Q: What is the target, and where is the site?

A: It is an NlpC/P60 family protein from Paenibacillaceae, possibly just one domain of it. The site consists mostly of loops, with some helix and strand residues, and mixes aromatic, polar and charged side chains.

Q: The target sequence is: MQNKFSFVRKIMTVTLGATILMSAFSVGQASFIPTAAAAVSKADRVVSLALSYKGRITYDFGTRNPSRLIFDCSSFTEFIFAKVGVDLKWGTKYQKYAGHYVSKSNLRKGDLVFFDTIGRNNRAINHVGIYMGSGKFIHDTPSVDGLAISNLSTGFWSTHYVTGRRVL
The starting binder, a 66-residue minibinder, is: MTLEEFKDWFRYALRYERANPASLSPEARRRFADAKRRVAAVTTEAGYREIIKELYKFLLREQGTR

Co-folded model of the target and the binder:
């Protein structure tokens, strides 16, 4: 959320006269939205939570089972982001449109990163992970049957990268 | 992946395999052929999912993805 906030007081006034006009009071309130510092704090929580699950997650296609910690790539992101108040839909076909676009060079910790894992990169998104900063991302992947940290700056994941989305 | 994403992935994978057979290892080609034969005979949604899941796990692991 951007910096166009204003602070509002909900003024509950005991009115003793006819001169109090609610329109004259701008109880005006702006919605409060988190500052940039608070967004960074959520980003740290997202990555810390994802890391806390390393070694405990099992990958399975088309699965969202939090009680047994069995997820696919996008149900894992759904699970993690729910813990910081962000409601992602299950499925890369929905998550690839969440939040707003972020170029690869502007990725920040907590951004979602999306890939085409087959053949050449034809932008047919079929995998998602969470950017950790420093050219690394964490994801639930069948290649290790669980959570892996992989390199976004070089190699397979760099060339198969499609897009990034910021939801924090 | 959701089930719908599985089916879309498989259709895309078959299109890629037909267009780029030389890009596939001999084992990948065998795995595609096996998946196609089994899909043609499968009678359950669960069986269909398992066939596609096996192919996807193999291709992802073979590509050295981390």
């Amino acid at each position: 959320m951007q910096n166009k906030f204003s602070f509002v007081r909900k003024i509950m006034t005991v009115t003793l006269g006819a001169t109090i006009l609610m329109s004259a009071f701008s109880v005006g309130q702006a919605s409060f939205i988190p500052t940039a510092a608070a967004a960074v704090s959520k980003a740290d929580r997202v990555v810390s939570l994802a890391l806390s699950y390393k070694g405990r997650i099992t990958y399975d296609f088309g699965t969202r089972n939090p009680s047994r910690l069995i997820f696919d790539c996008s149900s894992f992101t759904e699970f993690i982001f729910a813990k910081v108040g962000v409601d992602l839909k299950w499925g890369t076909k929905y998550q690839k449109y969440a939040g707003h676009y972020v170029s690869k060079s502007n990725l920040r910790k907590g951004d979602l990163v999306f890939f085409d894992t087959i053949g050449r990169n034809n932008r047919a998104i079929n995998h998602v992970g969470i950017y950790m900063g420093s050219g690394k991302f964490i994801h639930d992947t069948p290649s290790v049957d669980g959570l892996a940290i992989s390199n976004l700056s070089t190699g397979f994941w760099s060339t198969h990268y499609v897009t990034g989305r910021r939801v924090l | 992946m959701t089930l719908e994403e599985f089916k879309d992935w498989f259709r895309y994978a078959l299109r890629y395999e037909r267009a780029n057979p030389a890009s596939l290892s001999p084992e990948a080609r065998r795995r595609f052929a096996d998946a196609k034969r089994r899909v043609a005979a499968v009678t359950t949604e669960a069986g269909y999912r398992e066939i596609i899941k096996e192919l996807y796990k193999f291709l992802l692991r073979e590509q050295g993805t981390r």
What do the answers rest on?

A: All structures and binding outcomes come from computer modelling, not measurement. Each round is compared with the template, the best design so far. The first template is the starting binder, which has no reliable placement on the target.

Q: In the model, does Lys53Arg, in the binder's third helix, tighten or loosen the complex?

A: Neither; the modelled complex is about as stable. The substitution keeps the positive charge, the binder's position remains uncertain, and the template stands.

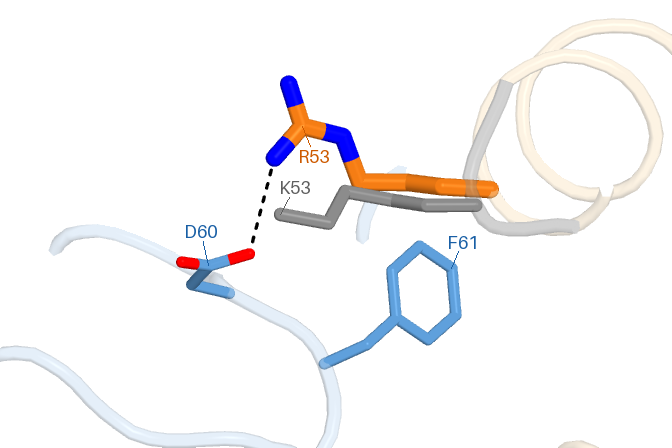
Lys53Arg near target Asp60 and Phe61, with the old side chain gray, the new one orange and target residues blue, as in all close-ups. In every panel, a dashed line is a polar contact in that particular model; only those that persist from model to model count as bonds in the text.

Q: Is predicted complex formation favoured or disfavoured by Met1Lys with Leu60Val?

A: Disfavoured, so both are dropped. One adds charge at the binder's N-terminus and the other shortens a third-helix side chain. With no dependable pose, neither can be singled out.

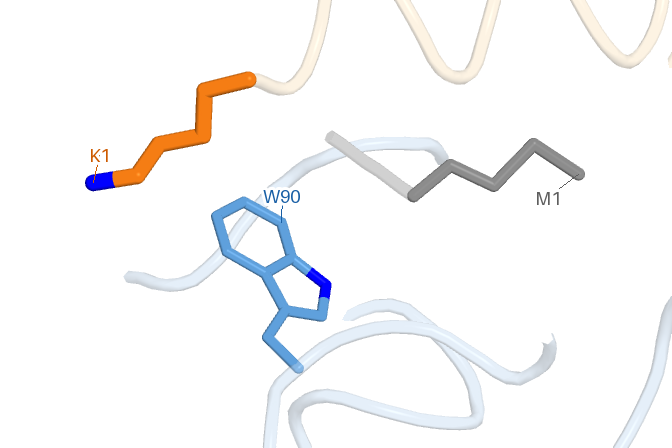
Met1Lys near target Trp90, with the old binder laid onto the new pose.

Q: Are Leu59Ala and Arg61Tyr, both in the third helix, predicted to help or hurt?

A: They hurt and are discarded. The binder gives up a hydrophobic side chain and trades a positive charge for a ring, but no trustworthy contacts show which matters.

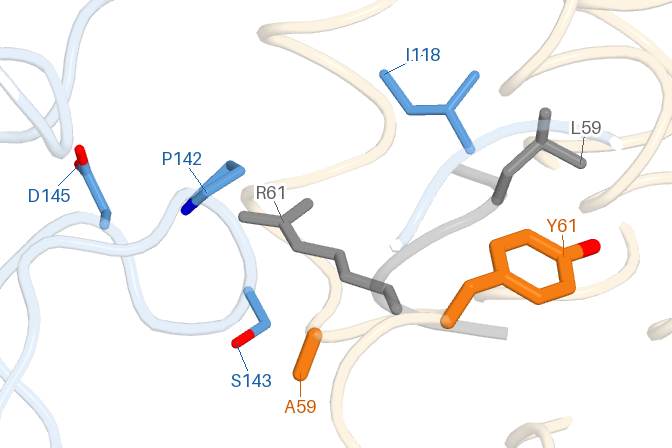
Leu59Ala and Arg61Tyr near target Ile118, Pro142, Ser143 and Asp145.

Q: If the Leu60Phe variant were made, would it lose grip on the target?

A: No, its predicted grip stays about the same. A larger hydrophobic side chain seems tolerated here, but the pose remains unsettled and the template keeps leucine.

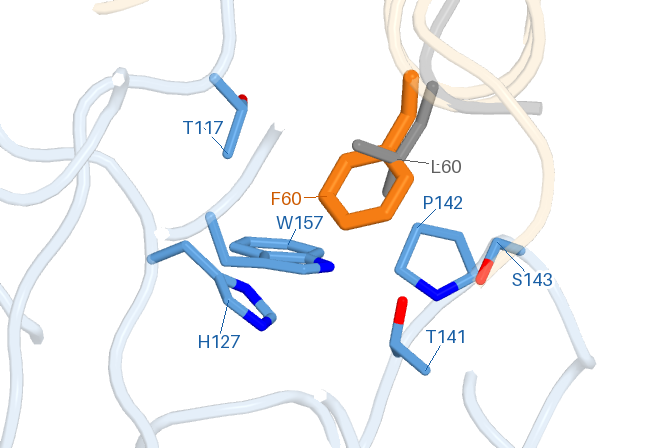
Leu60Phe near target Thr117, Pro142 and Trp157.

Q: Do Tyr56Gln and Gln63Val tighten or loosen the modelled complex?

A: They loosen it and are not kept. The third helix loses an aromatic ring and a polar amide together, and the uncertain pose leaves the cause open.

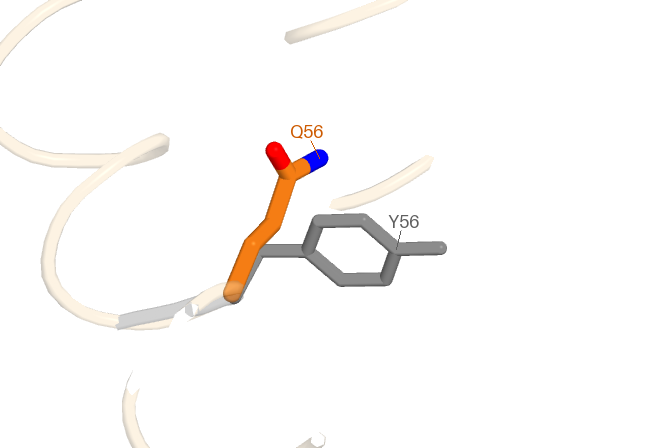
Tyr56Gln, with the old binder laid onto the new pose and no target residue close enough to draw.

Q: Does the model favour or disfavour complex formation with Glu5Met, in the first helix?

A: It disfavours it, so glutamate stays. The binder may need an acid here, though there are no reliable contacts to confirm that.

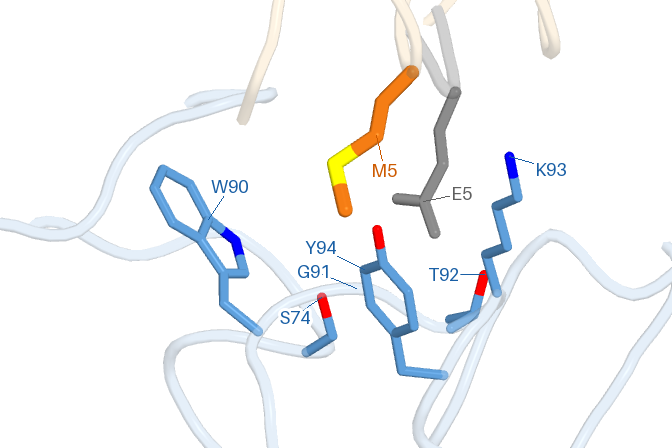
Glu5Met near target Trp90, Thr92 and Lys93.

Q: Is Leu60Thr expected to help or hurt?

A: It hurts, and leucine remains. The pose is again unresolved, but since phenylalanine is tolerated, the position may prefer hydrophobic bulk to a small, polar, branched side chain.

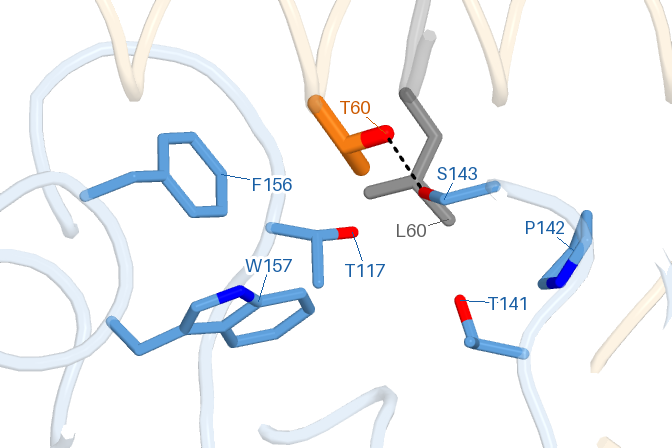
Leu60Thr near target Pro142, Phe156 and Trp157.

Q: Would the Arg66Asp variant be expected to lose grip?

A: No, its predicted grip would tighten, and it becomes the template. The binder now has a credible pose, with its C-terminal Asp66 hydrogen-bonding to target Ser150. A short acid that accepts hydrogen bonds may suit this spot better than a long, positive arginine.

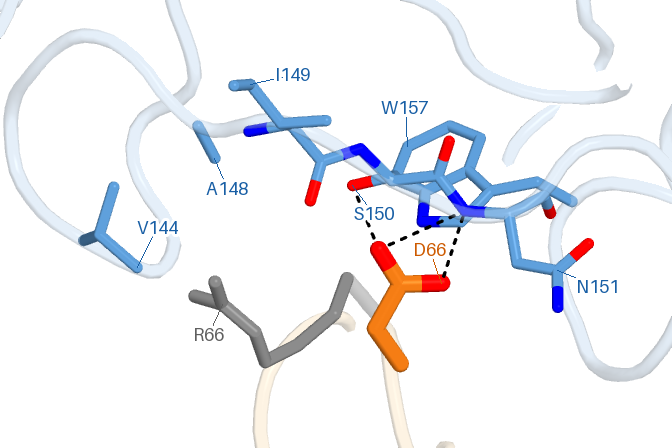
Arg66Asp near target Ser150, Asn151 and Trp157.

Q: In the model, does Asp66His tighten or loosen the complex?

A: It loosens it, so Asp66 stays. The well-defined pose disappears, and with it the bond to target Ser150. Histidine can also hydrogen-bond, which suggests that aspartate's charge or small size matters.

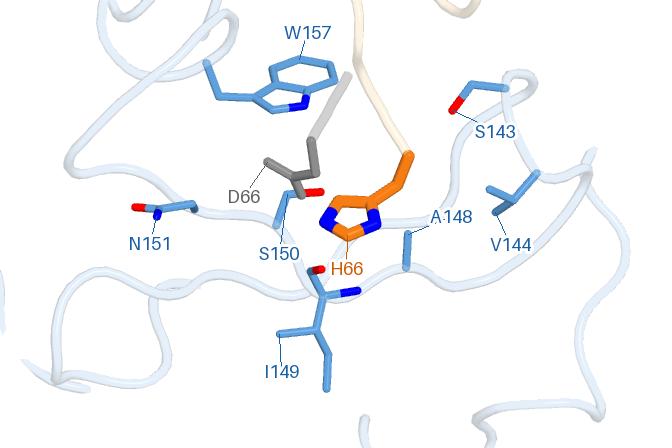
Asp66His near target Ser150 and Trp157, with the variant laid onto the earlier design's pose.

Q: Is predicted complex formation favoured or disfavoured by Gln63Glu?

A: Disfavoured, and the template is unchanged. Binder Gln63, late in the third helix, rests against target Phe156, whereas the variant has no clear placement. Glutamate has nearly the same shape, so its charge or the missing amide donor is the likely problem.

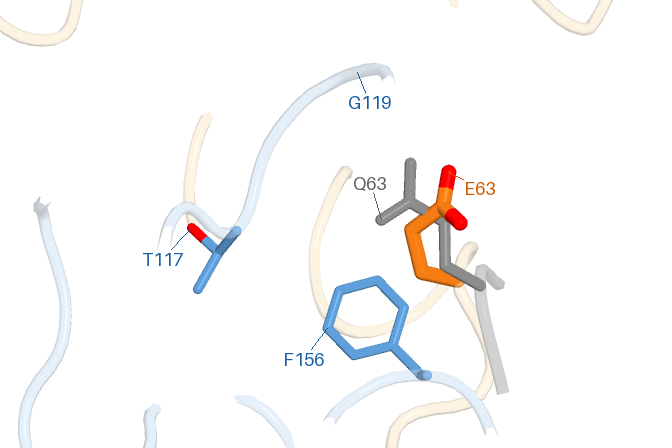
Gln63Glu near target Thr117, Gly119 and Phe156.

Q: Is Gln63Leu predicted to help or hurt?

A: It hurts, so glutamine stays. Leucine might seem a natural partner for target Phe156, yet the pose becomes uncertain. Both results suggest that this position needs a neutral amide able to donate hydrogen bonds.

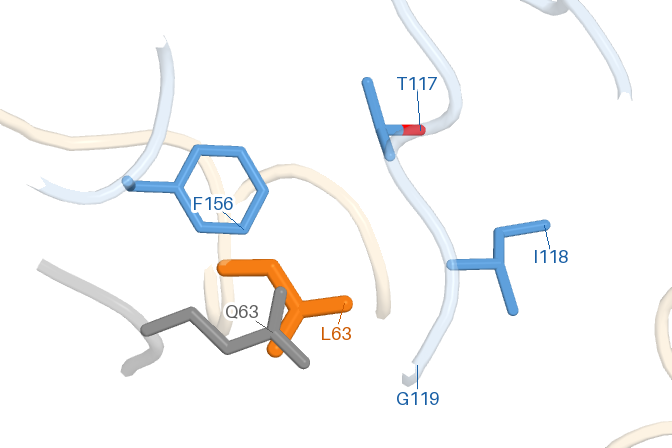
Gln63Leu near target Thr117, Ile118, Gly119 and Phe156.

Q: Would the Met1Gln variant lose grip in the model?

A: No, its modelled grip is about the same, and the template keeps Met1. That residue hydrogen-bonds through its backbone to target Gly62 and Asp72 and touches Asn126, while Gln1 lies against target Trp90. Binder Phe6 gains contact with target Gly62, but binder Glu5 and Arg49 lose target Thr92 and Phe61, respectively. The N-terminus seems to have comparable alternative arrangements.

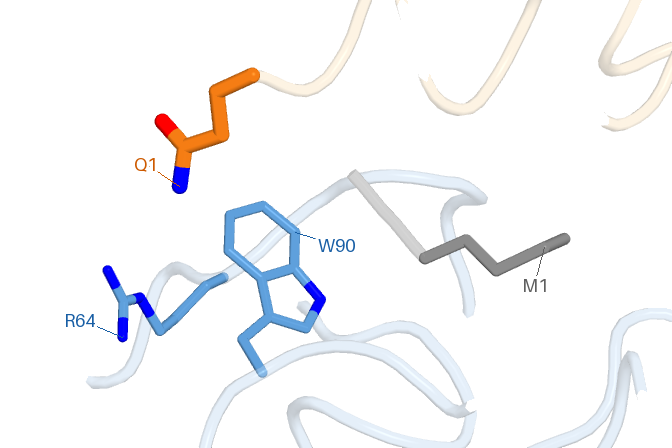
Met1Gln near target Arg64 and Trp90, with the old binder laid onto the new pose.

Q: Does Thr65Met, in the C-terminal loop, tighten or loosen the modelled complex?

A: It loosens it and is dropped. Binder Thr65 sits against target Phe156 and Trp157, but with methionine the binder has no dependable position. Extra hydrophobic bulk apparently is not enough beside these rings.

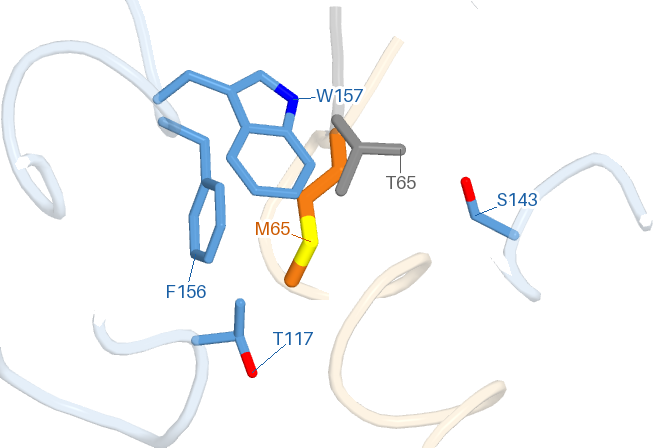
Thr65Met near target Ser143, Phe156 and Trp157.

Q: Does the model favour or disfavour complex formation with Thr65Glu?

A: It favours it, and this becomes the template. Binder Glu65 keeps the contact with target Phe156 and Trp157 and adds a hydrogen bond to Ser143. Its carbon stem plausibly covers the rings while its tip reaches the serine.

Other contacts shift too. Binder Lys53 switches its salt bridge from target Asp60 to Asp145 and bonds to the backbone of target Tyr59, while binder Arg61 loses target Ser143 and Asp145.

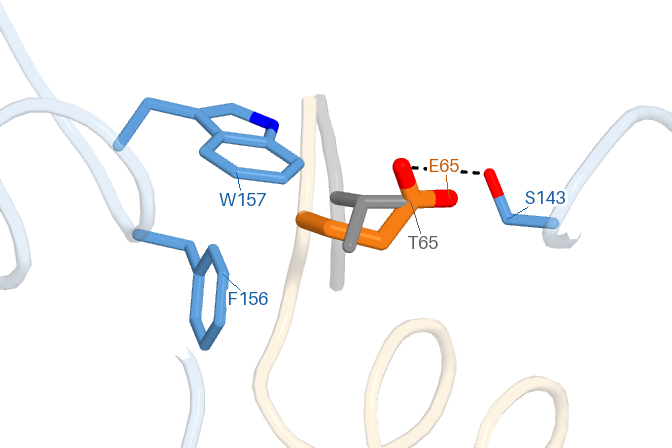
Thr65Glu near target Ser143, Phe156 and Trp157.

Q: Are Tyr56Phe and Lys57Ser predicted to help or hurt?

A: They hurt, and neither is kept. Binder Phe56 retains tyrosine's packing on target Thr117 and Pro142 and adds Phe61, but has no hydroxyl to bond with Thr117. Binder Ser57 bonds to the backbone of target Pro142, giving up lysine's contact with Ser143 and salt bridge to Asp145. Either polar loss could outweigh the gains.

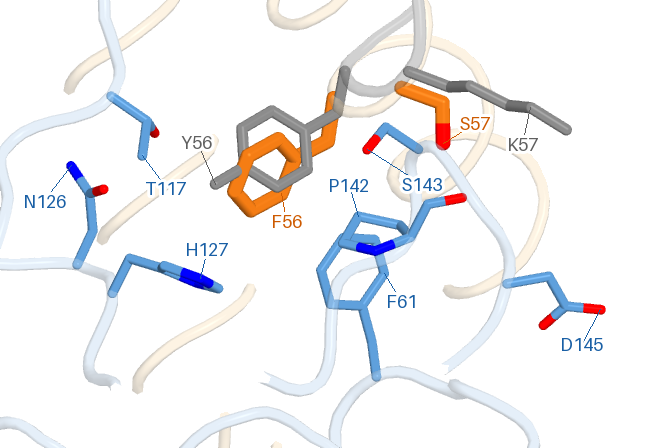
Tyr56Phe and Lys57Ser near target Phe61, Thr117, Pro142, Ser143 and Asp145.

Q: Would a variant with Glu5Asp and Ile52His be expected to lose grip?

A: No, its predicted grip would tighten greatly, and both enter the template. Binder Glu5 touches target Gly91 and Thr92 and hydrogen-bonds to Thr92 and the Lys93 backbone. The shorter Asp5 instead forms a salt bridge with target Lys93 and leans on Phe61. In the third helix, Ile52 has no consistent target contact, whereas His52 packs against target Tyr59 and Phe61.

Binder Tyr12 also trades contact with target Asn122 for a hydrogen bond to Asp116. The charge pair and the ring packing are both plausible causes, but neither substitution is tested alone.

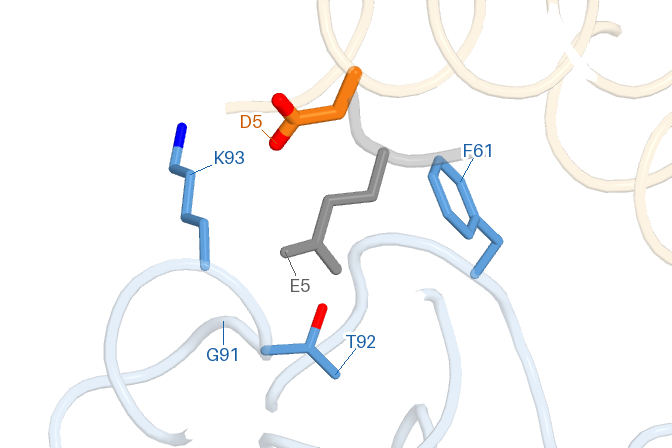
Glu5Asp near target Phe61, Gly91, Thr92 and Lys93.

Q: In the model, does Glu65Asp tighten or loosen the complex?

A: It loosens it greatly, so Glu65 stays. Aspartate keeps the same target partners, Ser143, Phe156 and Trp157, so these contacts do not explain the drop. The shorter side chain may pull the tail out of position, since binder Asp66 loses the hydrogen bond it now makes to the backbone of target Phe156. Binder Met1 and Lys53 also lose packing, although Leu60 and Arg61 gain contacts with target Ser143.

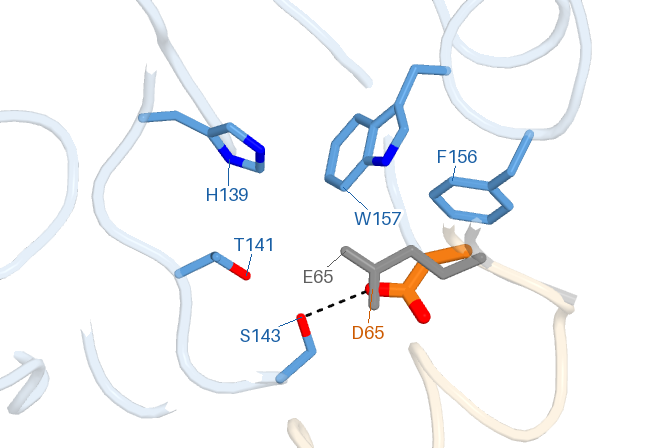
Glu65Asp near target Ser143, Phe156 and Trp157.

Q: Which design is best overall?

A: The one carrying Glu5Asp, Ile52His, Thr65Glu and Arg66Asp. It is predicted to bind far better than the start, with a confidently modelled interface.
Its sequence is: MTLEDFKDWFRYALRYERANPASLSPEARRRFADAKRRVAAVTTEAGYREIHKELYKFLLREQGED

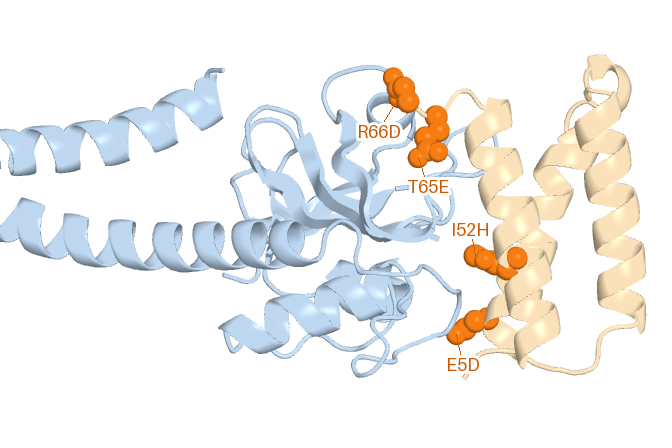
The whole final complex, with the target pale blue, the binder pale orange and the side chains that differ from the start as orange spheres.

Q: What does this target want from a binder?

A: The predictions favour a third helix that combines packing with specific polar contacts. Binder His52 meets target Tyr59 and Phe61, and binder Tyr56 covers target Pro142 while hydrogen-bonding to Thr117 and His127. Binder Leu60 supplies hydrophobic bulk against target Pro142, Phe156 and Trp157, and the Gln63 amide bonds to the backbone of target Thr117 and Gly119. The binder's positive Arg49 and Lys53 pair with target Asp60 and Asp145, respectively.

In the first helix, the model favours an acid at position 5, facing target Lys93. Binder Trp9, Tyr12, Arg15 and Tyr16 engage the target loop from Asp116 to Arg120, though no round tests them. In the tail, it favours glutamate at 65 and aspartate at 66.

The predictions argue against methionine at binder position 5, threonine at 60, glutamate or leucine at 63, methionine or aspartate at 65, and arginine or histidine at 66. They also disfavour removing the Tyr56 hydroxyl and Lys57 charge together.